Walking an antibody across the surface of hydantoin racemase

The target is hydantoin racemase from Hyphomicrobiales, an enzyme that interconverts the mirror-image forms of hydantoins; the sequence may be one domain of it.

Target sequence: MSSLLLVPLLLRQLPPKGKLAVLTFDSKHCGEDLLGLAGRSERERVIIGGIEDGTTWQNEMKRPSIPTTVAEIESDIAGCISQLRAAHPEIAAVLLECTMFPVAAPAIRRMTGLPVYDTATLYRMTFASVAS

The binder is an antibody Fv, a VH and a VL domain, with residues numbered sequentially along each chain.

Starting binder, VH and VL: VH: DVQLQESGPSLVKPSQTLSLTCSVTGDSITRDFWSWIRKFPGNRLEYMGYVDPNGGVFYNPSLKSRISITRDTSKNQYYLDLNSVTTEDTATYYCANEEDGYWGQGTLVTVSA VL: DIVLTQSPATLSVTPGNSVSLSCRASQSVEGYLHWYQQKSHESPRLLIKFARFLESGIPSRFSGSGSGTDFTLSINSVETEDFGMYFCQQSLMDPLTFGGGTKLEIK

In silico complex, binder last:
């Protein structure tokens, strides 16, 4: 299940003026996927950041691919979210869209003080909100 | 660094409510998922439930209406209540943020008449 | 519930040798599979997150592989401090579940 399917639900749980940062491997592909999954008003509250210039990208693009360390993933994501927050101080939560990124969630929570979600945590949060 | 500590009684009589507290330091309980997990004699681990960043809860269906998890964000604590216990509830109880690798030391709770 | 089946239940090894521990899920957990070590009278210790990512402070002799339903924890050149219980855990679907464990013991 793509975590992008849950973006509209997560946005409704943020403060009214809050925005969601979506961190992904390839921001162009993520933008195209989001266009098919969320309405215009929802997409205006989503800020997408990719790691196309980071070490994780370069390791994954090599043939054969190079295993990426947790520190490398954390560094790429930290750099990305810092840039997004500088441009968009209203960011109130972070969604890690790439399946490689959940390992970095603790570091990003500590750095930003924001809630950090992935596919599994979004799924659990949605059911917990409904189920009681 | 993040630390979790369980507290509560080590002995509970059948039919009573088991009540435990988890005290968290080094992180806010409002930013992540915080869980209760127990280990039975014989090394079987059971995930009991969690509280999410918004205060919503999930309970393992195996525990149904017997379990309640709550939190007090001003104390940075979250709680387990397990009602109507039997000897089958004898276990070591852990509070945890298991995804991030933070576990309490565990507290053995024995249910015995 | 997603059932995680660990094999073997007990693995006896002479220090210095290498071992592999298996975890099989009853349905795909994608990459949401984690490995824990638990020694007697201690809390579980996270070793590997998301199938392959070594947790900070864990020796490089530990590694993880797999995706979907079949996962492996490997220990290259087992040391005496490595003996204990090993559990896999999935975090994709509620309720979160653990495997039954593999006991690693000295031969």
């Amino acid at each position: 299940m793509s975590s992008l399917l849950l973006v509209p639900l997560l946005l409704r749980q943020l403060p009214p003026k809050g925005k969601l940062a979506v961190l992904t491997f390839d921001s162009k592909h993520c933008g195209e996927d989001l266009l098919g999954l969320a309405g215009r008003s929802e997409r205006e509250r989503v800020i997408i950041g990719g790691i196309e210039d980071g070490t994780t990208w370069q390791n994954e693009m090599k043939r054969p691919s190079i295993p990426t360390t947790v520190a490398e993933i954390e560094s790429d994501i930290a750099g990305c979210i810092s840039q997004l927050r500088a441009a968009h101080p209203e960011i109130a939560a972070v969604l890690l869209e790439c399946t490689m990124f959940p390992v970095a969630a603790p570091a990003i929570r500590r750095m930003t003080g924001l809630p950090v979600y992935d596919t599994a945590t979004l799924y659990r949060m949605t059911f917990a909100s409904v189920a009681s | 660094d993040v630390q979790l500590q369980e507290s509560g009684p080590s002995l509970v009589k059948p039919s009573q409510t088991l009540s435990l507290t988890c005290s968290v330091t080094g992180d806010s309980i409002t930013r992540d998922f915080w869980s209760w997990i127990r280990k039975f004699p014989g090394n079987r681990l059971e995930y009991m439930g969690y509280v999410d960043p918004n205060g919503g809860v999930f309970y393992n269906p195996s525990l149904k209406s017997r379990i309640s998890i709550t939190r007090d964000t001003s104390k940075n604590q979250y709680y387990l209540d397990l009602n109507s216990v039997t000897t089958e509830d004898t276990a070591t109880y852990y509070c945890a943020n298991e995804e991030d690798g933070y576990w309490g030391q565990g507290t053995l709770v024995t249910v015995s008449a | 519930d997603i059932v995680l089946t660990q094999s073997p239940a007990t693995l006896s090894v002479t220090p210095g040798n290498s071992v592999s521990l298996s975890c099989r899920a009853s349905q795909s957990v994608e990459g949401y599979l984690h490995w824990y070590q638990q020694k007697s009278h201690e809390s579980p210790r996270l070793l590997i997150k998301f199938a392959r990512f070594l947790e900070s402070g864990i020796p490089s002799r530990f590694s993880g592989s797999g995706s979907g339903t079949d996962f492996t924890l490997s220990i290259n050149s087992v040391e005496t401090e490595d003996f204990g219980m090993y559990f896999c855990q999935q975090s994709l679907m509620d309720p979160l579940t653990f495997g039954g464990g593999t006991k690693l013991e000295i031969k």

The site discussed here lies toward the end of the target chain. Its helices offer Pro102, Val103, Ala105, Pro106, Arg109, Arg110, Thr119, Ala120, Thr121, Tyr123 and Arg124, with Val70 and Ile73 further out. Loops add Met100, Asp118 and the closing stretch from Phe127 to Ser132. It is a mixed surface: three arginines carry positive charge, while prolines, small residues and two aromatic rings make greasy ground between them. The structures and the outcomes alike are computed, not measured: a structure prediction model scored each interface, and each verdict on binding rests on that score. At the outset the model could not place the starting binder on the target reliably, so its contacts cannot be read residue by residue.

The first mutant carried a single swap in the third VL loop, S91D. Applied to this binder, S91D is predicted to be detrimental to binding the target. It replaced a small, neutral serine with a negatively charged aspartate. Neither version had a trustworthy placement, so no contact explains the loss. Ser91 stayed.

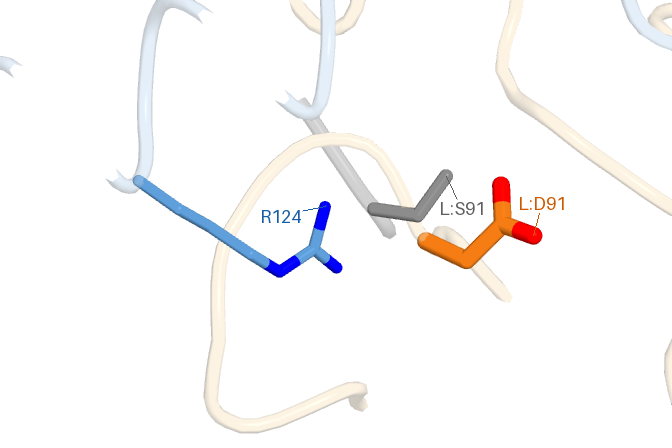
Close-up of VL S91D with target Arg124; the old side chain is gray, the new one orange and the target blue. Each close-up shows one of several predicted models, with close polar atoms joined by dashes; only those that persist from model to model count as bonds in the text.

Next came M93I, two residues along the same VL loop. For M93I, predicted binding to the target is steady. Methionine and isoleucine are both uncharged and greasy, which may be why the exchange mattered so little, though again there was no reliable pose to check. The starting binder remained the running best.

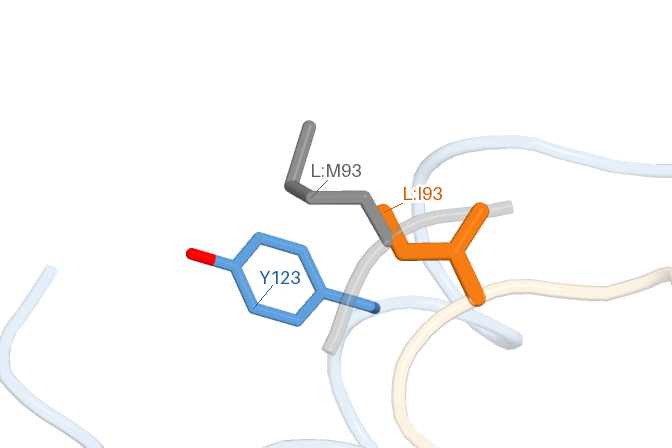
Close-up of VL M93I with target Tyr123.

The third mutant changed two phenylalanines together in the second VL loop, F50L/F53L. In terms of binding the target, F50L/F53L presumably makes the binder inferior to the running best. Leucine is greasy too, but it is smaller and has no aromatic ring, so lost bulk is a plausible reason. The placements were too uncertain to confirm it, and because the swaps came as a pair, neither can be singled out. Both phenylalanines were kept.

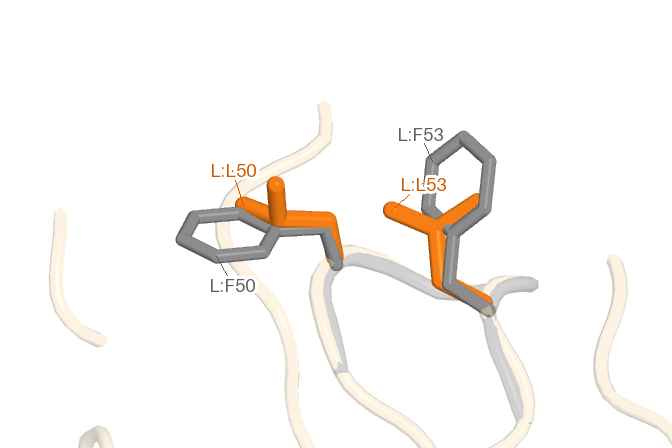
Close-up of VL F50L/F53L, with the old binder laid onto the new pose and no target residue near enough to draw.

Attention then moved to the first VH loop, with D32Y. Bottom line on D32Y: predicted binding unaffected. The swap exchanged a negative charge for a large aromatic side chain, a considerable change in character, yet the overall prediction hardly moved. Without a dependable pose before or after, the contacts cannot say why. Asp32 stayed in the running best.

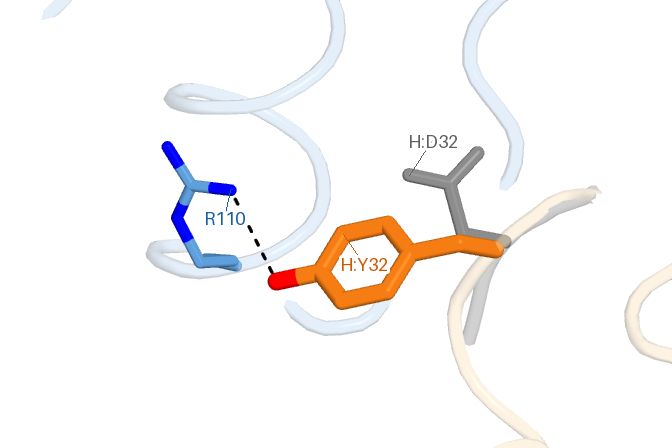
Close-up of VH D32Y with target Arg110, the old binder laid onto the new pose.

The next mutant returned to VL position 93, this time with M93E. Applied to this binder, M93E is predicted to be detrimental to binding the target. Isoleucine had been tolerated here and glutamate was not, which suggests that the position accepts a greasy side chain more readily than a charged one. That is an inference from the two swaps, since no clear contacts were available for either. Met93 was retained.

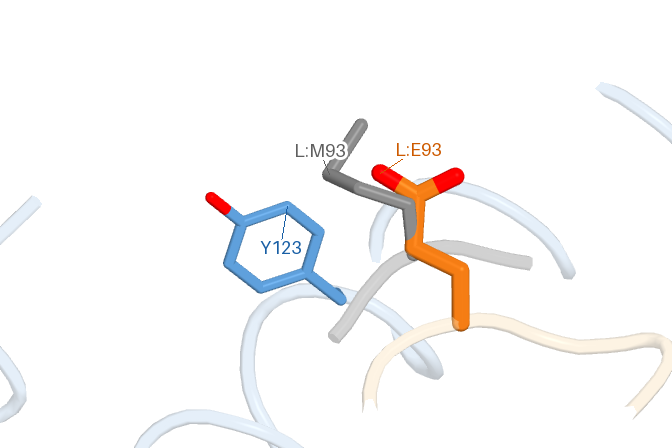
Close-up of VL M93E with target Tyr123.

In the second VH loop, the swap was Y50Q. For Y50Q, binding to the target is predicted to be far higher. The tyrosine had no contact that could be read with confidence; the new glutamine sat at the edge of target Arg124, touching it only lightly. Glutamine is smaller and more polar than tyrosine, and may be easier to fit beside an arginine, but so slight a contact does not account for so large a gain. Y50Q was carried forward, and from here contacts can be compared.

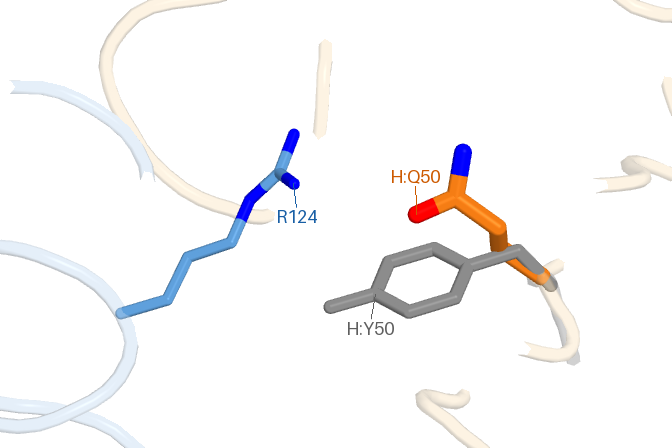
Close-up of VH Y50Q with target Arg124, the old binder laid onto the new pose.

On that background, the next mutant combined VH R31N with VL Y32T. In terms of binding the target, R31N/Y32T presumably makes the binder on par with the running best. VH Arg31 had only grazed target Arg109; Asn31 instead hydrogen-bonded to the backbone of Gly113 and packed against Leu114 and Pro115. VL Tyr32 had packed against Pro102, Asp118, Thr119 and Ala120, with hydrogen bonds to Asp118 and the Thr119 backbone, whereas Thr32 kept just a light touch on Ala120. The binder also shifted, and VH Phe33 now met Tyr117 and Thr121. New contacts may have offset the lost ones, but the pair cannot be untangled. Neither swap was kept.

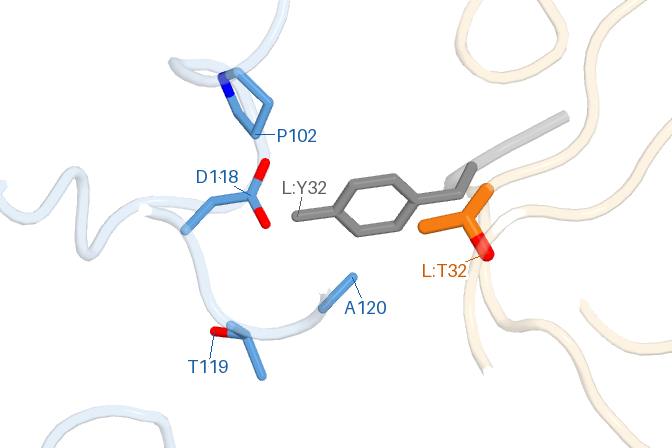
Close-up of VL Y32T, from the R31N/Y32T mutant, with target Pro102, Asp118, Thr119 and Ala120.

A single swap in the first VL loop followed, E30G. Bottom line on E30G: binding unaffected, as far as the model can tell. Glu30 had brushed target Thr119 and Tyr123, and Gly30, with no side chain to offer, made no lasting contact. The pose moved as well: VL Tyr32 lost its packing on Pro102 and Thr119 and its hydrogen bond to Asp118, while VH Arg31, Asp32 and Phe33 picked up Gly113, Arg109 and Tyr117 respectively. Losing so weak a contact would be expected to cost little. Glu30 stayed.

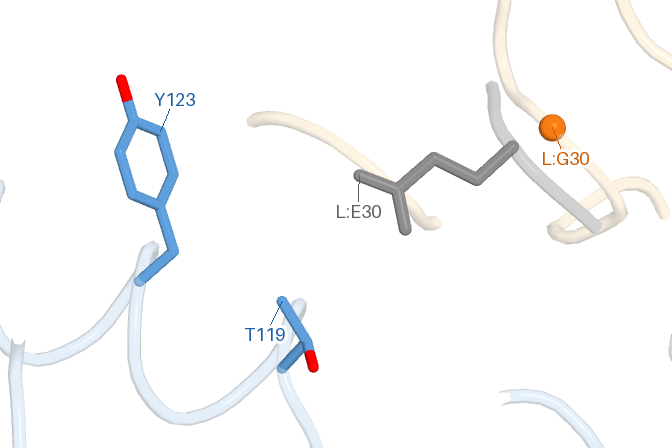
Close-up of VL E30G with target Thr119 and Tyr123.

VH position 31 was then tested alone, with R31S. Applied to this binder, R31S is predicted to be neutral for binding the target. The arginine's light touch on Arg109 became an equally light touch by serine on Arg110. Arginine beside arginine puts like charges together, so there was probably little to lose by removing it. Arg31 nonetheless remained in the running best.

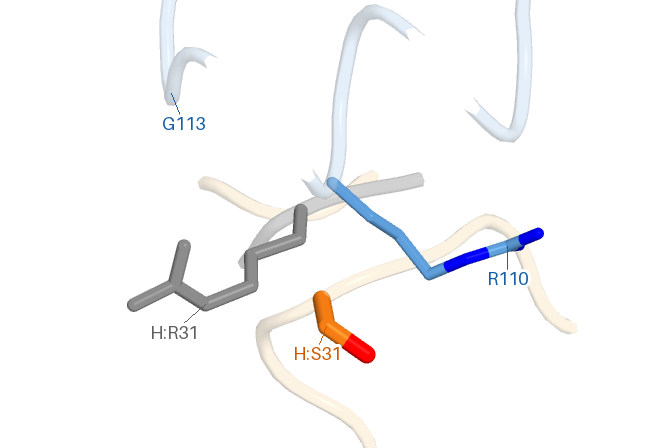
Close-up of VH R31S with target Arg110 and Gly113.

In the second VH loop came G56L. For G56L, binding to the target is predicted to be higher. Neither Gly56 nor Leu56 held a steady contact of its own. The visible change was nearby, where VH Gln50 now hydrogen-bonded to target Arg124. That bond may contribute, but how leucine at 56 would bring it about is not evident from the contacts. G56L joined the running best.

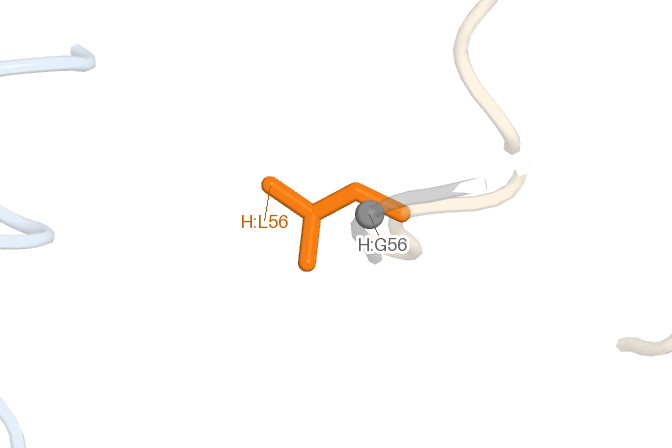
Close-up of VH G56L, with no target residue near enough to draw.

The next mutant paired VH R31I with VL D94L. In terms of binding the target, R31I/D94L presumably makes the binder superior to the running best. Ile31 packed against Arg109 and Arg110, where Arg31 had only skimmed Arg109. At VL 94, aspartate's salt bridge with Arg124 gave way to leucine packing on Arg124 and Phe127. Elsewhere, the VH Gly55 backbone bonded to Ser132 and Leu56 now reached Ala131, while the Gln50 bond to Arg124 was lost. Greasy contact may have outweighed the lost charge pair, but the two swaps share the credit. Both were carried forward.

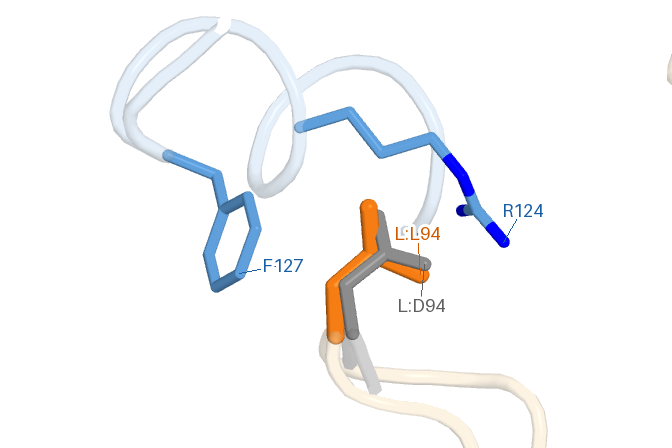
Close-up of VL D94L, from the R31I/D94L mutant, with target Arg124 and Phe127.

VL position 94 was revisited with L94I. Bottom line on L94I: predicted binding unaffected. Isoleucine packed on the same two target residues, Arg124 and Phe127, as leucine had. Around it, Gln50 regained its bond to Arg124 and VH Phe33 met Thr121, while the VH Gly55 and Leu56 contacts with Ser132 and Ala131 disappeared. The two side chains are similar in size and greasiness, which fits the even result. Leu94 stayed.

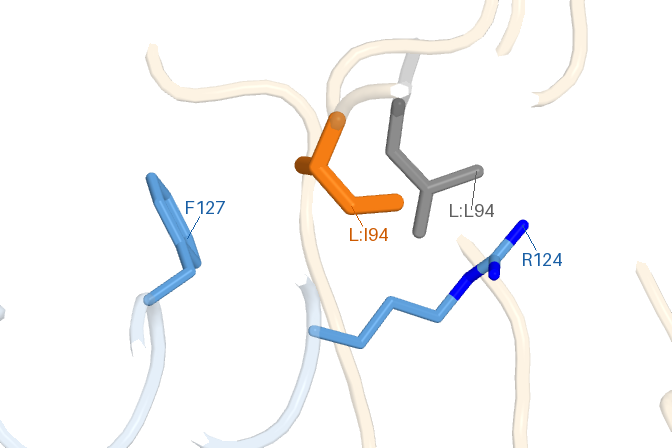
Close-up of VL L94I with target Arg124 and Phe127.

Back in the second VH loop, the swap was V57I. Applied to this binder, V57I is predicted to be neutral for binding the target. Val57 had paired backbone to backbone with Val130 and packed on Ser132; Ile57 held neither contact, and the neighboring Gly55 and Leu56 contacts went too. Such losses might be expected to hurt, so the contacts do not explain the steady result. Val57 was kept.

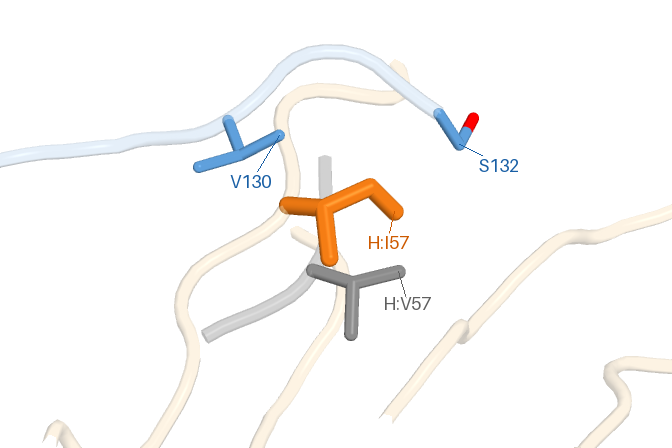
Close-up of VH V57I with target Val130 and Ser132.

The next mutant changed the third VL loop, with P95T. In terms of binding the target, P95T presumably makes the binder inferior to the running best. Pro95 had packed on target Phe127, and Thr95 made no steady contact. Threonine is more polar, a poorer match for a greasy aromatic ring, which may be part of the cause. The VH contacts with Ala131 and Ser132 also vanished, but they had vanished in the two previous mutants without a penalty. Pro95 stayed.

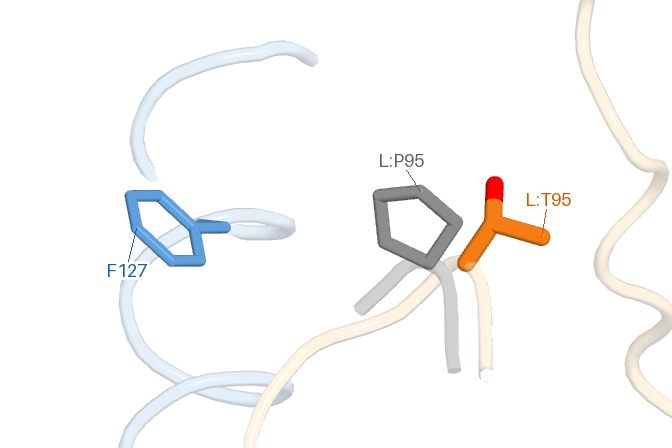
Close-up of VL P95T with target Phe127.

The third VH loop was next, with E99Y. For E99Y, binding to the target is predicted to be higher. Glu99 had packed on Pro106 and formed a salt bridge with Arg109. Tyr99 packed on Pro102, Ala105, Pro106 and Asp118, and hydrogen-bonded to Asp118. The cost was real: VH Asp32 lost its salt bridges with Arg109 and Arg110, and VL Pro95 its packing on Phe127. A large aromatic side chain that can also hydrogen-bond seems to suit this mix of prolines and an aspartate. E99Y was carried forward.

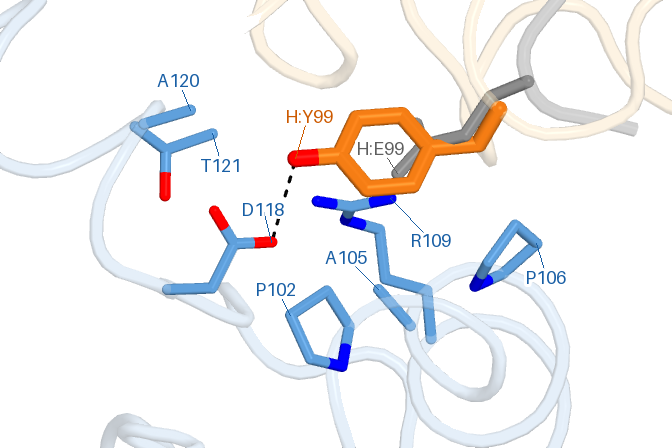
Close-up of VH E99Y with target Pro102, Ala105, Pro106, Arg109, Asp118, Ala120 and Thr121.

Its neighbor was changed next, with E98W. Bottom line on E98W: much poorer binding, by the model's reckoning. Glu98 had formed a salt bridge with target Arg124, and Trp98 could only pack on it. Phe33 and Phe58 of VH also lost their packing on Arg124, and Pro53 its contact with Arg109. Giving up a negative charge opposite an arginine is a likely contributor, with tryptophan's bulk perhaps disturbing the neighbors. Glu98 was retained.

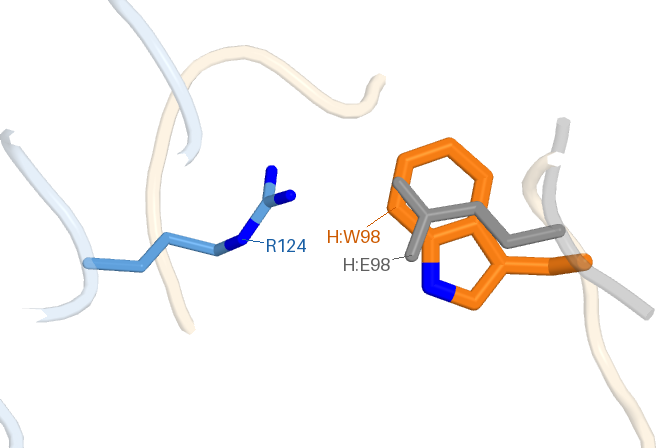
Close-up of VH E98W with target Arg124.

Then came F58Y, in the second VH loop. Applied to this binder, F58Y is predicted to be neutral for binding the target. Phe58 and Tyr58 packed on the same three target residues, Arg124, Phe127 and Ser129. Tyrosine keeps the aromatic ring and adds a hydroxyl, which apparently gained nothing here. Phe58 stayed.

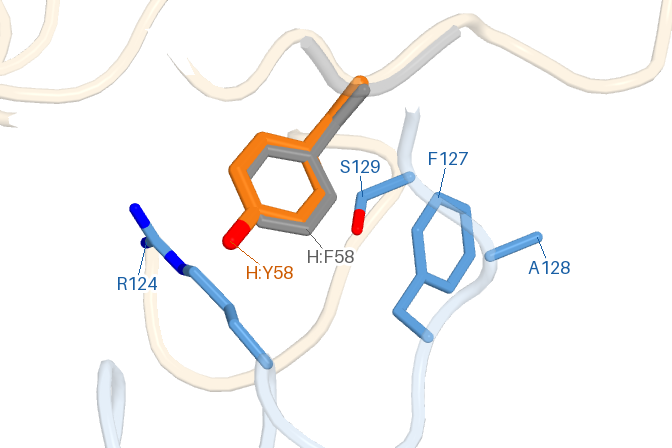
Close-up of VH F58Y with target Arg124, Phe127, Ala128 and Ser129.

That was the last mutant, so the overall best is the one that took up E99Y. It carries Y50Q, G56L, R31I and E99Y in VH and D94L in VL, and is predicted to bind far better than the starting binder, now with a confident placement.

Final binder, VH and VL: VH: DVQLQESGPSLVKPSQTLSLTCSVTGDSITIDFWSWIRKFPGNRLEYMGQVDPNGLVFYNPSLKSRISITRDTSKNQYYLDLNSVTTEDTATYYCANEYDGYWGQGTLVTVSA VL: DIVLTQSPATLSVTPGNSVSLSCRASQSVEGYLHWYQQKSHESPRLLIKFARFLESGIPSRFSGSGSGTDFTLSINSVETEDFGMYFCQQSLMLPLTFGGGTKLEIK

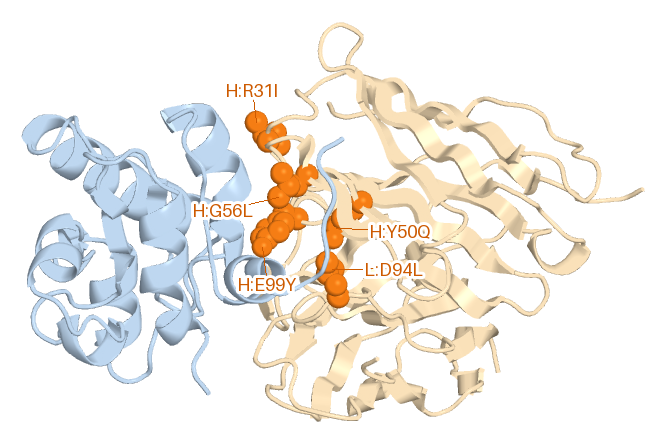
The whole final complex, with the target pale blue, the binder pale orange and the side chains that differ from the start as orange spheres.

What, then, does this target want from a binder? The predictions favor acids placed precisely against its arginines. VH Glu98 pairs with Arg124 and is the clearest case for keeping a charge, while VH Asp27 and Asp100 both pair with Arg110, though neither was tested. More acid is not automatically better: S91D and M93E in VL were both predicted to hurt, and VH position 99 did better with tyrosine than with glutamate.

Between the arginines, the predictions favor greasy and aromatic side chains. VH Tyr99 covers Pro102, Ala105 and Pro106 and bonds to Asp118. VL position 94 takes leucine or isoleucine against Arg124 and Phe127, VL Pro95 is preferred to threonine, and VH position 58 accepts phenylalanine or tyrosine. VL Phe50 and Phe53 rest on Pro102, Val103, Val70 and Ile73, and shrinking both at once was unfavorable. At VH position 31, isoleucine packs well on Arg109 and Arg110, but its benefit was never separated from that of D94L. At VH position 50, glutamine is strongly preferred to tyrosine, even though its bond to Arg124 comes and goes.

Some positions look forgiving: VL Glu30 and VH Val57 could change with little predicted effect. The swaps to avoid are tryptophan at VH 98, a negative charge at VL 91 or 93, and threonine at VL 95. The lessons from VL 91, 93, 50 and 53 deserve extra caution, because those swaps were judged before the model had a reliable pose.